# Tuning a nanobody against a Spongiibacter DUF1993 protein

The nanobody covers a largely hydrophobic surface on its target, a DUF1993 domain-containing protein from Spongiibacter. The site includes two strands joined by a short turn, parts of nearby helices, and loops bearing aspartate, phenylalanine and proline.

Target sequence: MAISLYDASVGTYLQLITSTLSVLDKARVFCEENGRSVESLLDDALCDDMFPLSFQLRSVVHHSLGCIKGLEKGLFTPPTPETLTFDELYQRIVDAKTTLEAVEPQSVNGLADNPMMFKMTGVELPFTAENFVMSFSLPNFYFHTSMVYALLRKAGVPIGKVDFLGPMKMG

Starting nanobody: DVQLQESGGGLVQAGGSLRLSCAASGSIFRFMVMGWWRQAPGKEREFVARILLKSIIKLADSVKGRFTISIDSAENTLALQMNRLKPEDTAVYYCFAYDDLEYWGQGTQVTVSS

Predicted complex (target, then binder):
Amino acid sequence: MAISLYDASVGTYLQLITSTLSVLDKARVFCEENGRSVESLLDDALCDDMFPLSFQLRSVVHHSLGCIKGLEKGLFTPPTPETLTFDELYQRIVDAKTTLEAVEPQSVNGLADNPMMFKMTGVELPFTAENFVMSFSLPNFYFHTSMVYALLRKAGVPIGKVDFLGPMKMG
Amino acid sequence: DVQLQESGGGLVQAGGSLRLSCAASGSIFRFMVMGWWRQAPGKEREFVARILLKSIIKLADSVKGRFTISIDSAENTLALQMNRLKPEDTAVYYCFAYDDLEYWGQGTQVTVSS
């Protein structure tokens, strides 16, 4: 049987959002045990010209819940700059999880062939909803969730690949 | 964070040429989109040229055949070659880039005298 757009998107987003929250919980415990503020992690970046952990966390939401909201509108736009605390970032991911849990499968599956525009200043890139999910949103989502894992692992948080994968759907 | 810095603006007579450059902090190849916008006094900022995915170029109709946009990988800059300049091209020219956020430079003045 072919996978539905809902299963590919919301199903994937919920799996890795759940694991992201778990990894952040472990980061908080690690910081507490080592006399560090969790805020000290937010500016960590892999390279000088890559986004820090704070932006990686925002992007997990932008490329998951933001994608679903974009499908409903037929429109996706870049995020705006903002500065958030660790607790604010954490809560945004919690809220995204709760919102995604309430999404009905047919509300997403019914949009698969609908037009979807990625719009930024001077550029409009047309997609179908399913092409946007599969070729733009999911690759971005995996990139940013992986960056969250990698930056926390580099900082010393005691996490491994199983923590990143979360609840696999074995059968 | 990304910083964009324009240079190469100035005063030129109608029919003349200028070459604008935009330097980016970090690798210029990180950007999905780079481009140029301009704003004349009392007018809204308007599109001039952009490069998408390092190769797909779009120019505003008003500058086609006169302006060329390119990436200089050796200098890590975006360039705008402006030929056969007209007084109507007088504006502040802004560098634009996107790689998950939109970024704007501070602008460089181009003035074309009759």

Nothing here is measured: structures and outcomes alike are computed predictions. Numbering is sequential along each chain, with no antibody scheme applied. Each mutant is compared with the baseline, the best design so far.

## F96L+Y98N

Q: In the binder's CDR3, Phe96 rests on target Thr121, and Tyr98 on target Pro78, Phe118 and Met120. How does binding shift, if at all, with F96L+Y98N?

A: Predicted binding shifts upward, and this mutant becomes the baseline. Leu96 still meets Thr121, while Asn98 keeps Met120 and hydrogen-bonds to the Thr121 backbone. Among other adjustments, binder Arg50 gains a bond to the backbone of target Gly122. Satisfying the turn's polar backbone may explain the gain, though this mutant cannot separate the two substitutions.

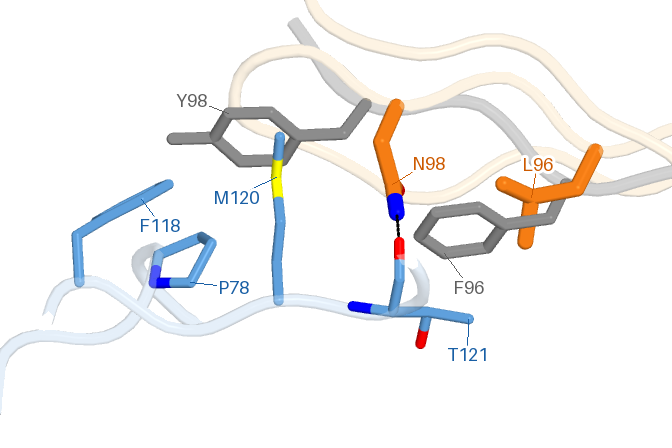
F96L+Y98N, with old side chains gray, new ones orange, and target Pro78, Phe118, Met120 and Thr121 blue. Only one of the repeated predictions is pictured each time, with dashes for its possible hydrogen bonds; the text follows the consensus of the predictions, so the two can differ.

## R30K+V33I

Q: In CDR1, Arg30 hydrogen-bonds to the backbone of target Asp49, and Val33 touches target Val123. Is R30K+V33I a better binder than the baseline?

A: No, it is predicted to be poorer and is dropped. Lys30 keeps the bond, and Ile33 reaches target Met120 as well as Val123. The contacts do not explain the decline.

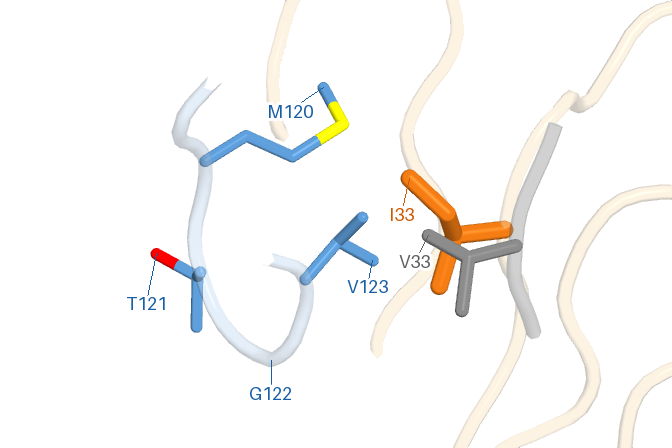
V33I beside target Met120, Thr121, Gly122 and Val123.

## Y103F

Q: Binder Tyr103, in CDR3, only grazes target Phe51. Does Y103F improve binding?

A: No, the prediction is roughly neutral, so tyrosine stays. Phe103, lacking the hydroxyl, settles against Phe51, but the closer contact apparently adds little.

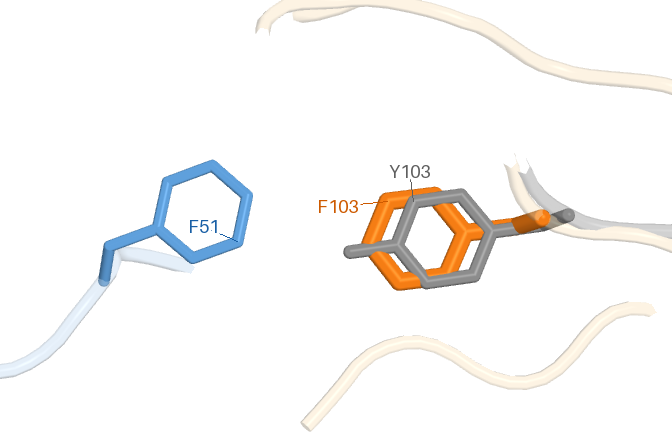
Y103F beside target Phe51.

## R50Q+L52W

Q: In CDR2, Arg50 bonds to the backbone of target Gly122, and Leu52 leans on target Val123. Does R50Q+L52W favour or disfavour binding?

A: It strongly disfavours predicted binding, and the baseline stands. Gln50 retains the bond, Trp52 spans target Val123 and Leu125, and CDR3 gains hydrogen bonds. However, binder Met32 loses target Met120. The bulky indole or the missing positive charge could be responsible.

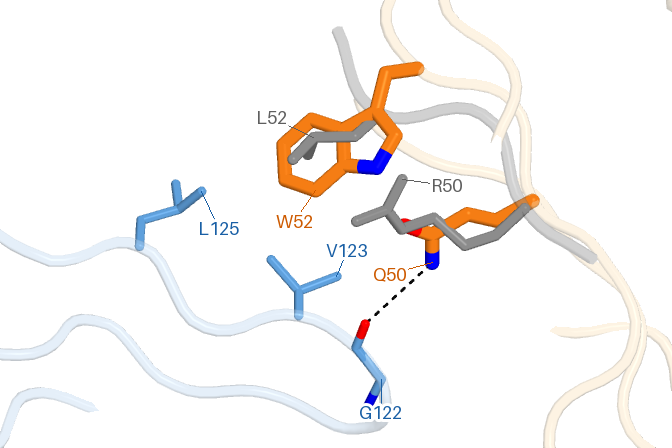
R50Q+L52W beside target Gly122, Val123 and Leu125.

## L96I+N98I

Q: Binder Leu96 touches target Thr121, while binder Asn98 bonds to that residue's backbone and contacts target Met120. Is binding preserved, improved or reduced following L96I+N98I?

A: Modelled binding is sharply reduced, so neither substitution is kept. Ile96 has no stable target contact, and Ile98 touches Met120 but has no amide for the hydrogen bond. A looser hold on the turn is the likely cause, with each substitution's share unknown.

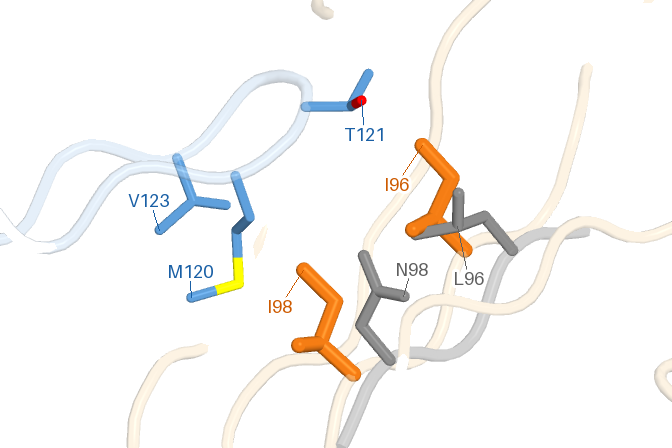
L96I+N98I beside target Met120, Thr121 and Val123.

## L101V

Q: Leu101 in CDR3 lies against target Phe51, Phe55 and Pro81. How does L101V affect the thermodynamic favourability of binding?

A: It is predicted to go up, and L101V joins the baseline. Val101 keeps both phenylalanines and releases Pro81. Binder Met32, Val33 and Glu102 gain contacts with target Val123, Gly122 and Thr121 respectively, while binder Asp100 leaves the phenylalanines. A shorter hydrophobic side chain may let the nanobody sit closer to the turn.

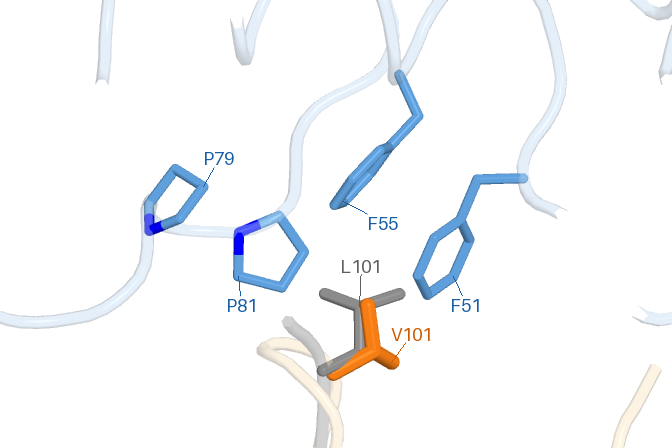
L101V beside target Phe51, Phe55, Pro79 and Pro81.

## R30K

Q: Binder Arg30 lies against target Asp49 and bonds to its backbone. How does binding shift, if at all, with R30K alone?

A: It shows no appreciable computed shift, and arginine stays. Lys30 makes the same contacts, so either long, positive donor seems to suit this acidic loop. That points to V33I as the liability in R30K+V33I, although the baseline has since changed.

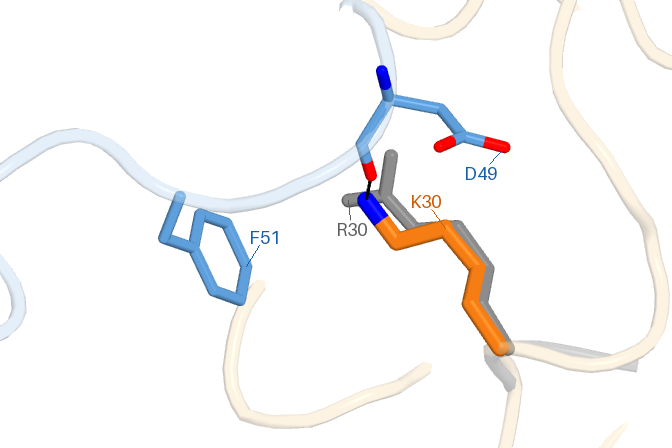
R30K beside target Asp49 and Phe51.

## L52F

Q: Binder Leu52 touches Val123 on a target strand. Is the L52F mutant a better binder than the baseline?

A: No, it is expected to bind less well and is set aside. Phe52 adds target Leu125, but binder Met32 loses Val123. The rigid ring may disturb neighbouring packing.

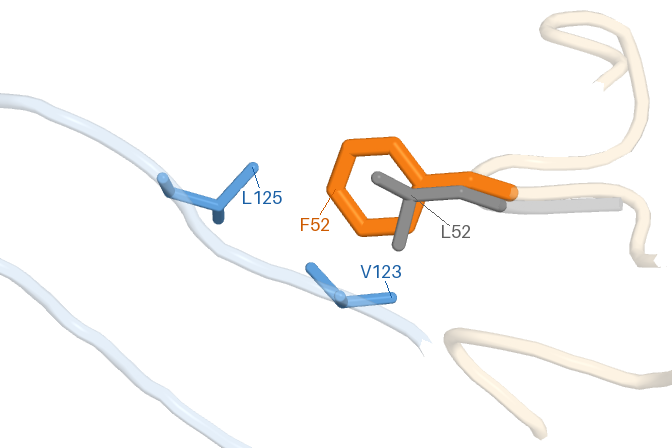
L52F beside target Val123 and Leu125.

## V33L+D100L

Q: Binder Val33 contacts target Gly122 and Val123, and Asp100 in CDR3 contacts target Pro78. Does V33L+D100L improve binding?

A: No, it makes predicted binding far worse and is discarded. Both leucines keep those partners, but binder Asn98 loses its bond to target Thr121 and binder Met32 loses Val123. Crowding at position 33 or lost polarity at position 100 could each contribute.

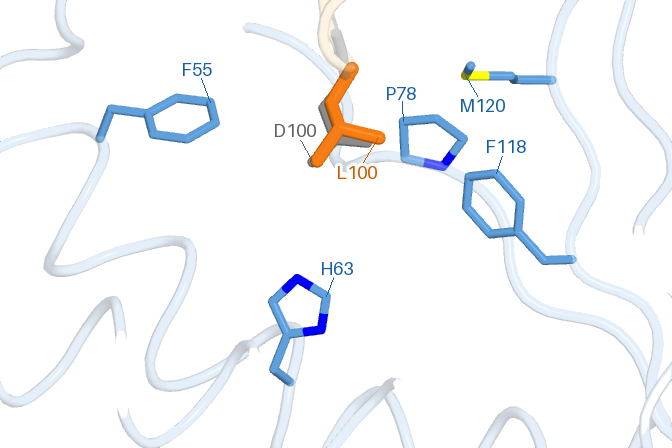
D100L beside target Phe55, His63, Pro78, Phe118 and Met120.

## D100E

Q: Binder Asp100 rests on Pro78 in a target loop. Does D100E favour or disfavour binding?

A: It favours modelled binding and enters the baseline. Glu100 keeps Pro78 and hydrogen-bonds to His63 on a target helix. The extra methylene probably brings the carboxylate within reach of the histidine. Binder Met32 loses target Val123 here too, so that loss alone is unlikely to explain the earlier declines.

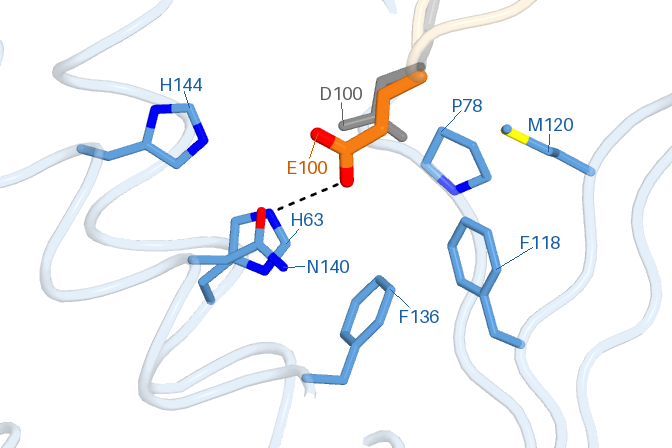
D100E among target residues including His63, Pro78, Phe136, Asn140 and His144.

## L96Y

Q: Binder Leu96 sits against target Thr121. Is binding preserved, improved or reduced following L96Y?

A: Predicted binding is reduced, so leucine remains. Tyr96 touches Thr121 and bonds to its backbone, but binder Asn98 loses its own bond there. Binder Val33 and Glu100 also lose target Gly122 and Pro78, respectively. The larger ring seems to gain its bond at its neighbours' expense.

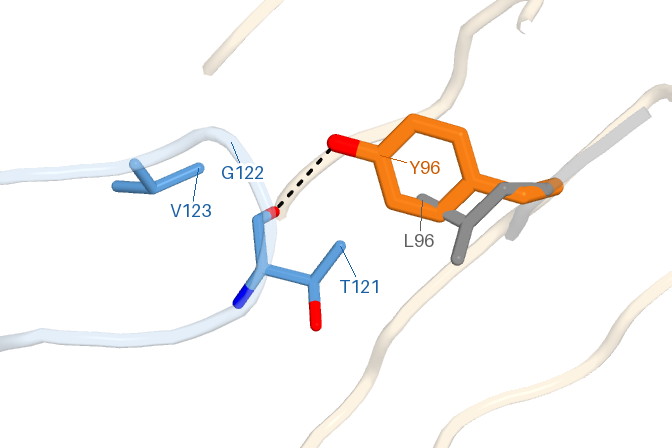
L96Y beside target Thr121, Gly122 and Val123.

## L52F+Y103H

Q: Binder Leu52 meets target Val123, and binder Tyr103 brushes target Phe51. How does L52F+Y103H affect the favourability of binding?

A: Computed favourability goes down, leaving the baseline unchanged. Phe52 again adds target Leu125, His103 finds no lasting partner, and binder Met32 loses target Phe118. L52F is unfavourable alone and may account for the decline; the histidine's effect is unresolved.

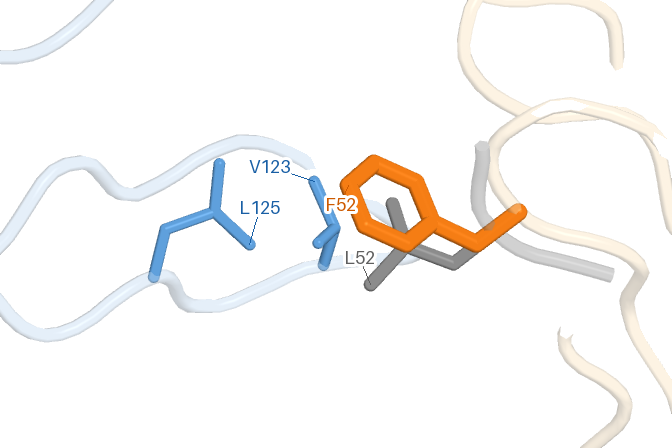
L52F beside target Val123 and Leu125.

## R30L

Q: Binder Arg30 both touches target Asp49 and hydrogen-bonds to its backbone. How does binding shift, if at all, with R30L?

A: It shifts downward in the prediction, and arginine is retained. Leu30 still touches Asp49, but its side chain cannot donate a hydrogen bond, and the backbone of binder Ser27 loses its bond to Asp49 too. Since lysine is tolerated, a positively charged donor appears to matter here.

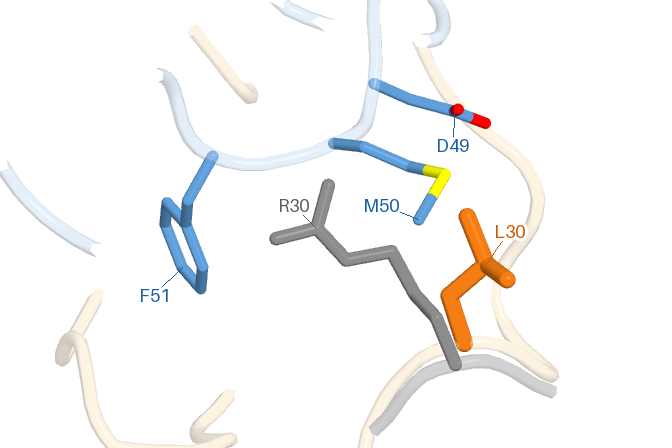
R30L beside target Asp49, Met50 and Phe51.

## G26A+E102Q

Q: Gly26 in CDR1 skims target Asp49, while Glu102 in CDR3 presses on target Thr121 and hydrogen-bonds to it. Is G26A+E102Q a better binder than the baseline?

A: No, it is predicted to be much poorer and is not kept. Ala26 remains marginal, Gln102 keeps the bond but loses the packing, and binder Ser27 loses its bond to Asp49. Alanine may restrict the shape of CDR1, or the neutral amide may suit Thr121 less well; the effects cannot be separated.

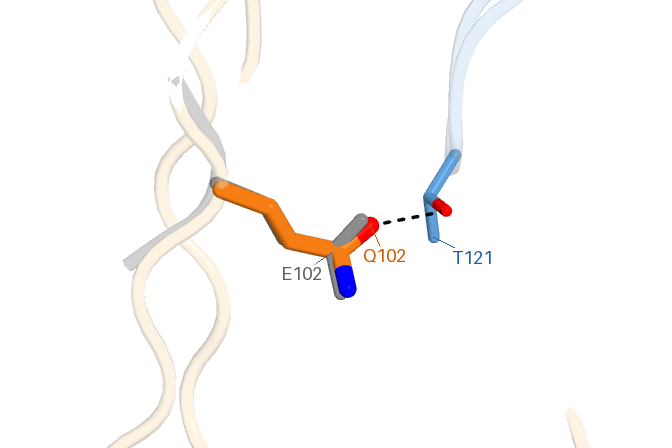
E102Q beside target Thr121.

## N98Y

Q: Binder Asn98 contacts target Met120 and bonds to the backbone of target Thr121. Does N98Y, which restores the starting residue, improve binding?

A: No, it makes modelled binding worse, so asparagine stays. Tyr98 covers target Pro78, Phe118 and Met120, but the Thr121 bond disappears, as does binder Arg50's bond to target Gly122. These backbone bonds seem to outweigh broader aromatic packing, which supports a role for Y98N in the first mutant's gain.

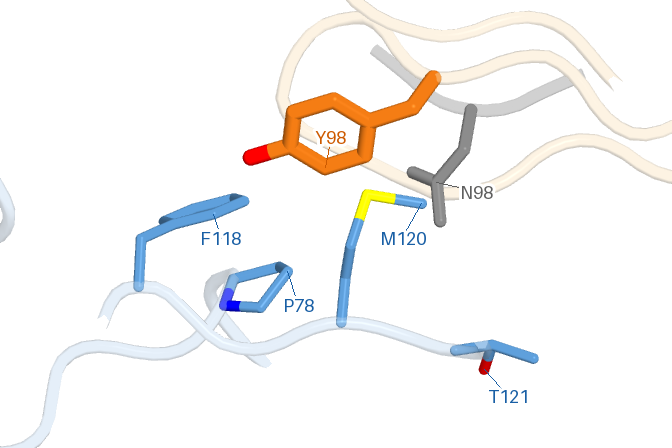
N98Y beside target Pro78, Phe118, Met120 and Thr121.

## F96L+Y98N+D100E+L101V

The best design carries these four CDR3 substitutions. It is predicted to bind far better than the starting nanobody, and its interface is modelled with confidence.

Final sequence: DVQLQESGGGLVQAGGSLRLSCAASGSIFRFMVMGWWRQAPGKEREFVARILLKSIIKLADSVKGRFTISIDSAENTLALQMNRLKPEDTAVYYCLANDEVEYWGQGTQVTVSS

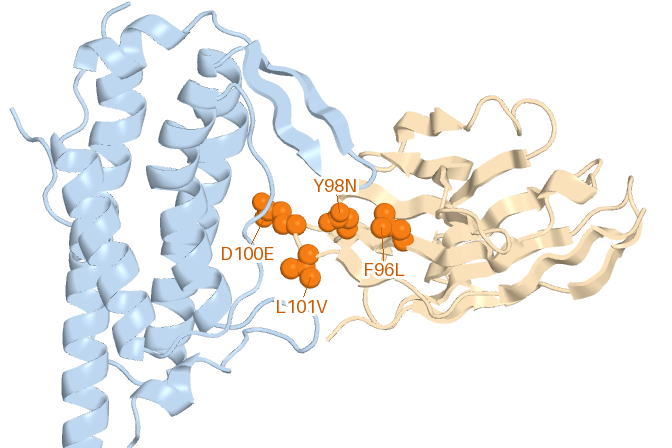
The whole final complex, with the target pale blue, the binder pale orange and the substituted side chains as orange spheres.

## What this target wants from a binder

The predictions favour a close hold on the target's Thr121–Gly122 turn. On the binder, that means leucine at 96, a small polar asparagine at 98, and retention of Trp37, Arg50 and Glu102. Binder Met32, Val33 and Leu52 supply hydrophobic cover for the adjoining strands.

Elsewhere, they favour a compact valine at binder position 101 against target Phe51 and Phe55, and a glutamate at 100 long enough to reach target His63. Position 30 prefers arginine or lysine, which joins the binder's Ser27 backbone in holding target Asp49. Position 103 accepts tyrosine or phenylalanine.

The predictions argue against aromatic rings at binder positions 52, 96 and 98, leucine at 30 and, less certainly, larger side chains at 33. Extra contact is no guarantee of a gain, and every mutant that gives up the bond between binder Asn98 and the target's Thr121 backbone is predicted to bind less well.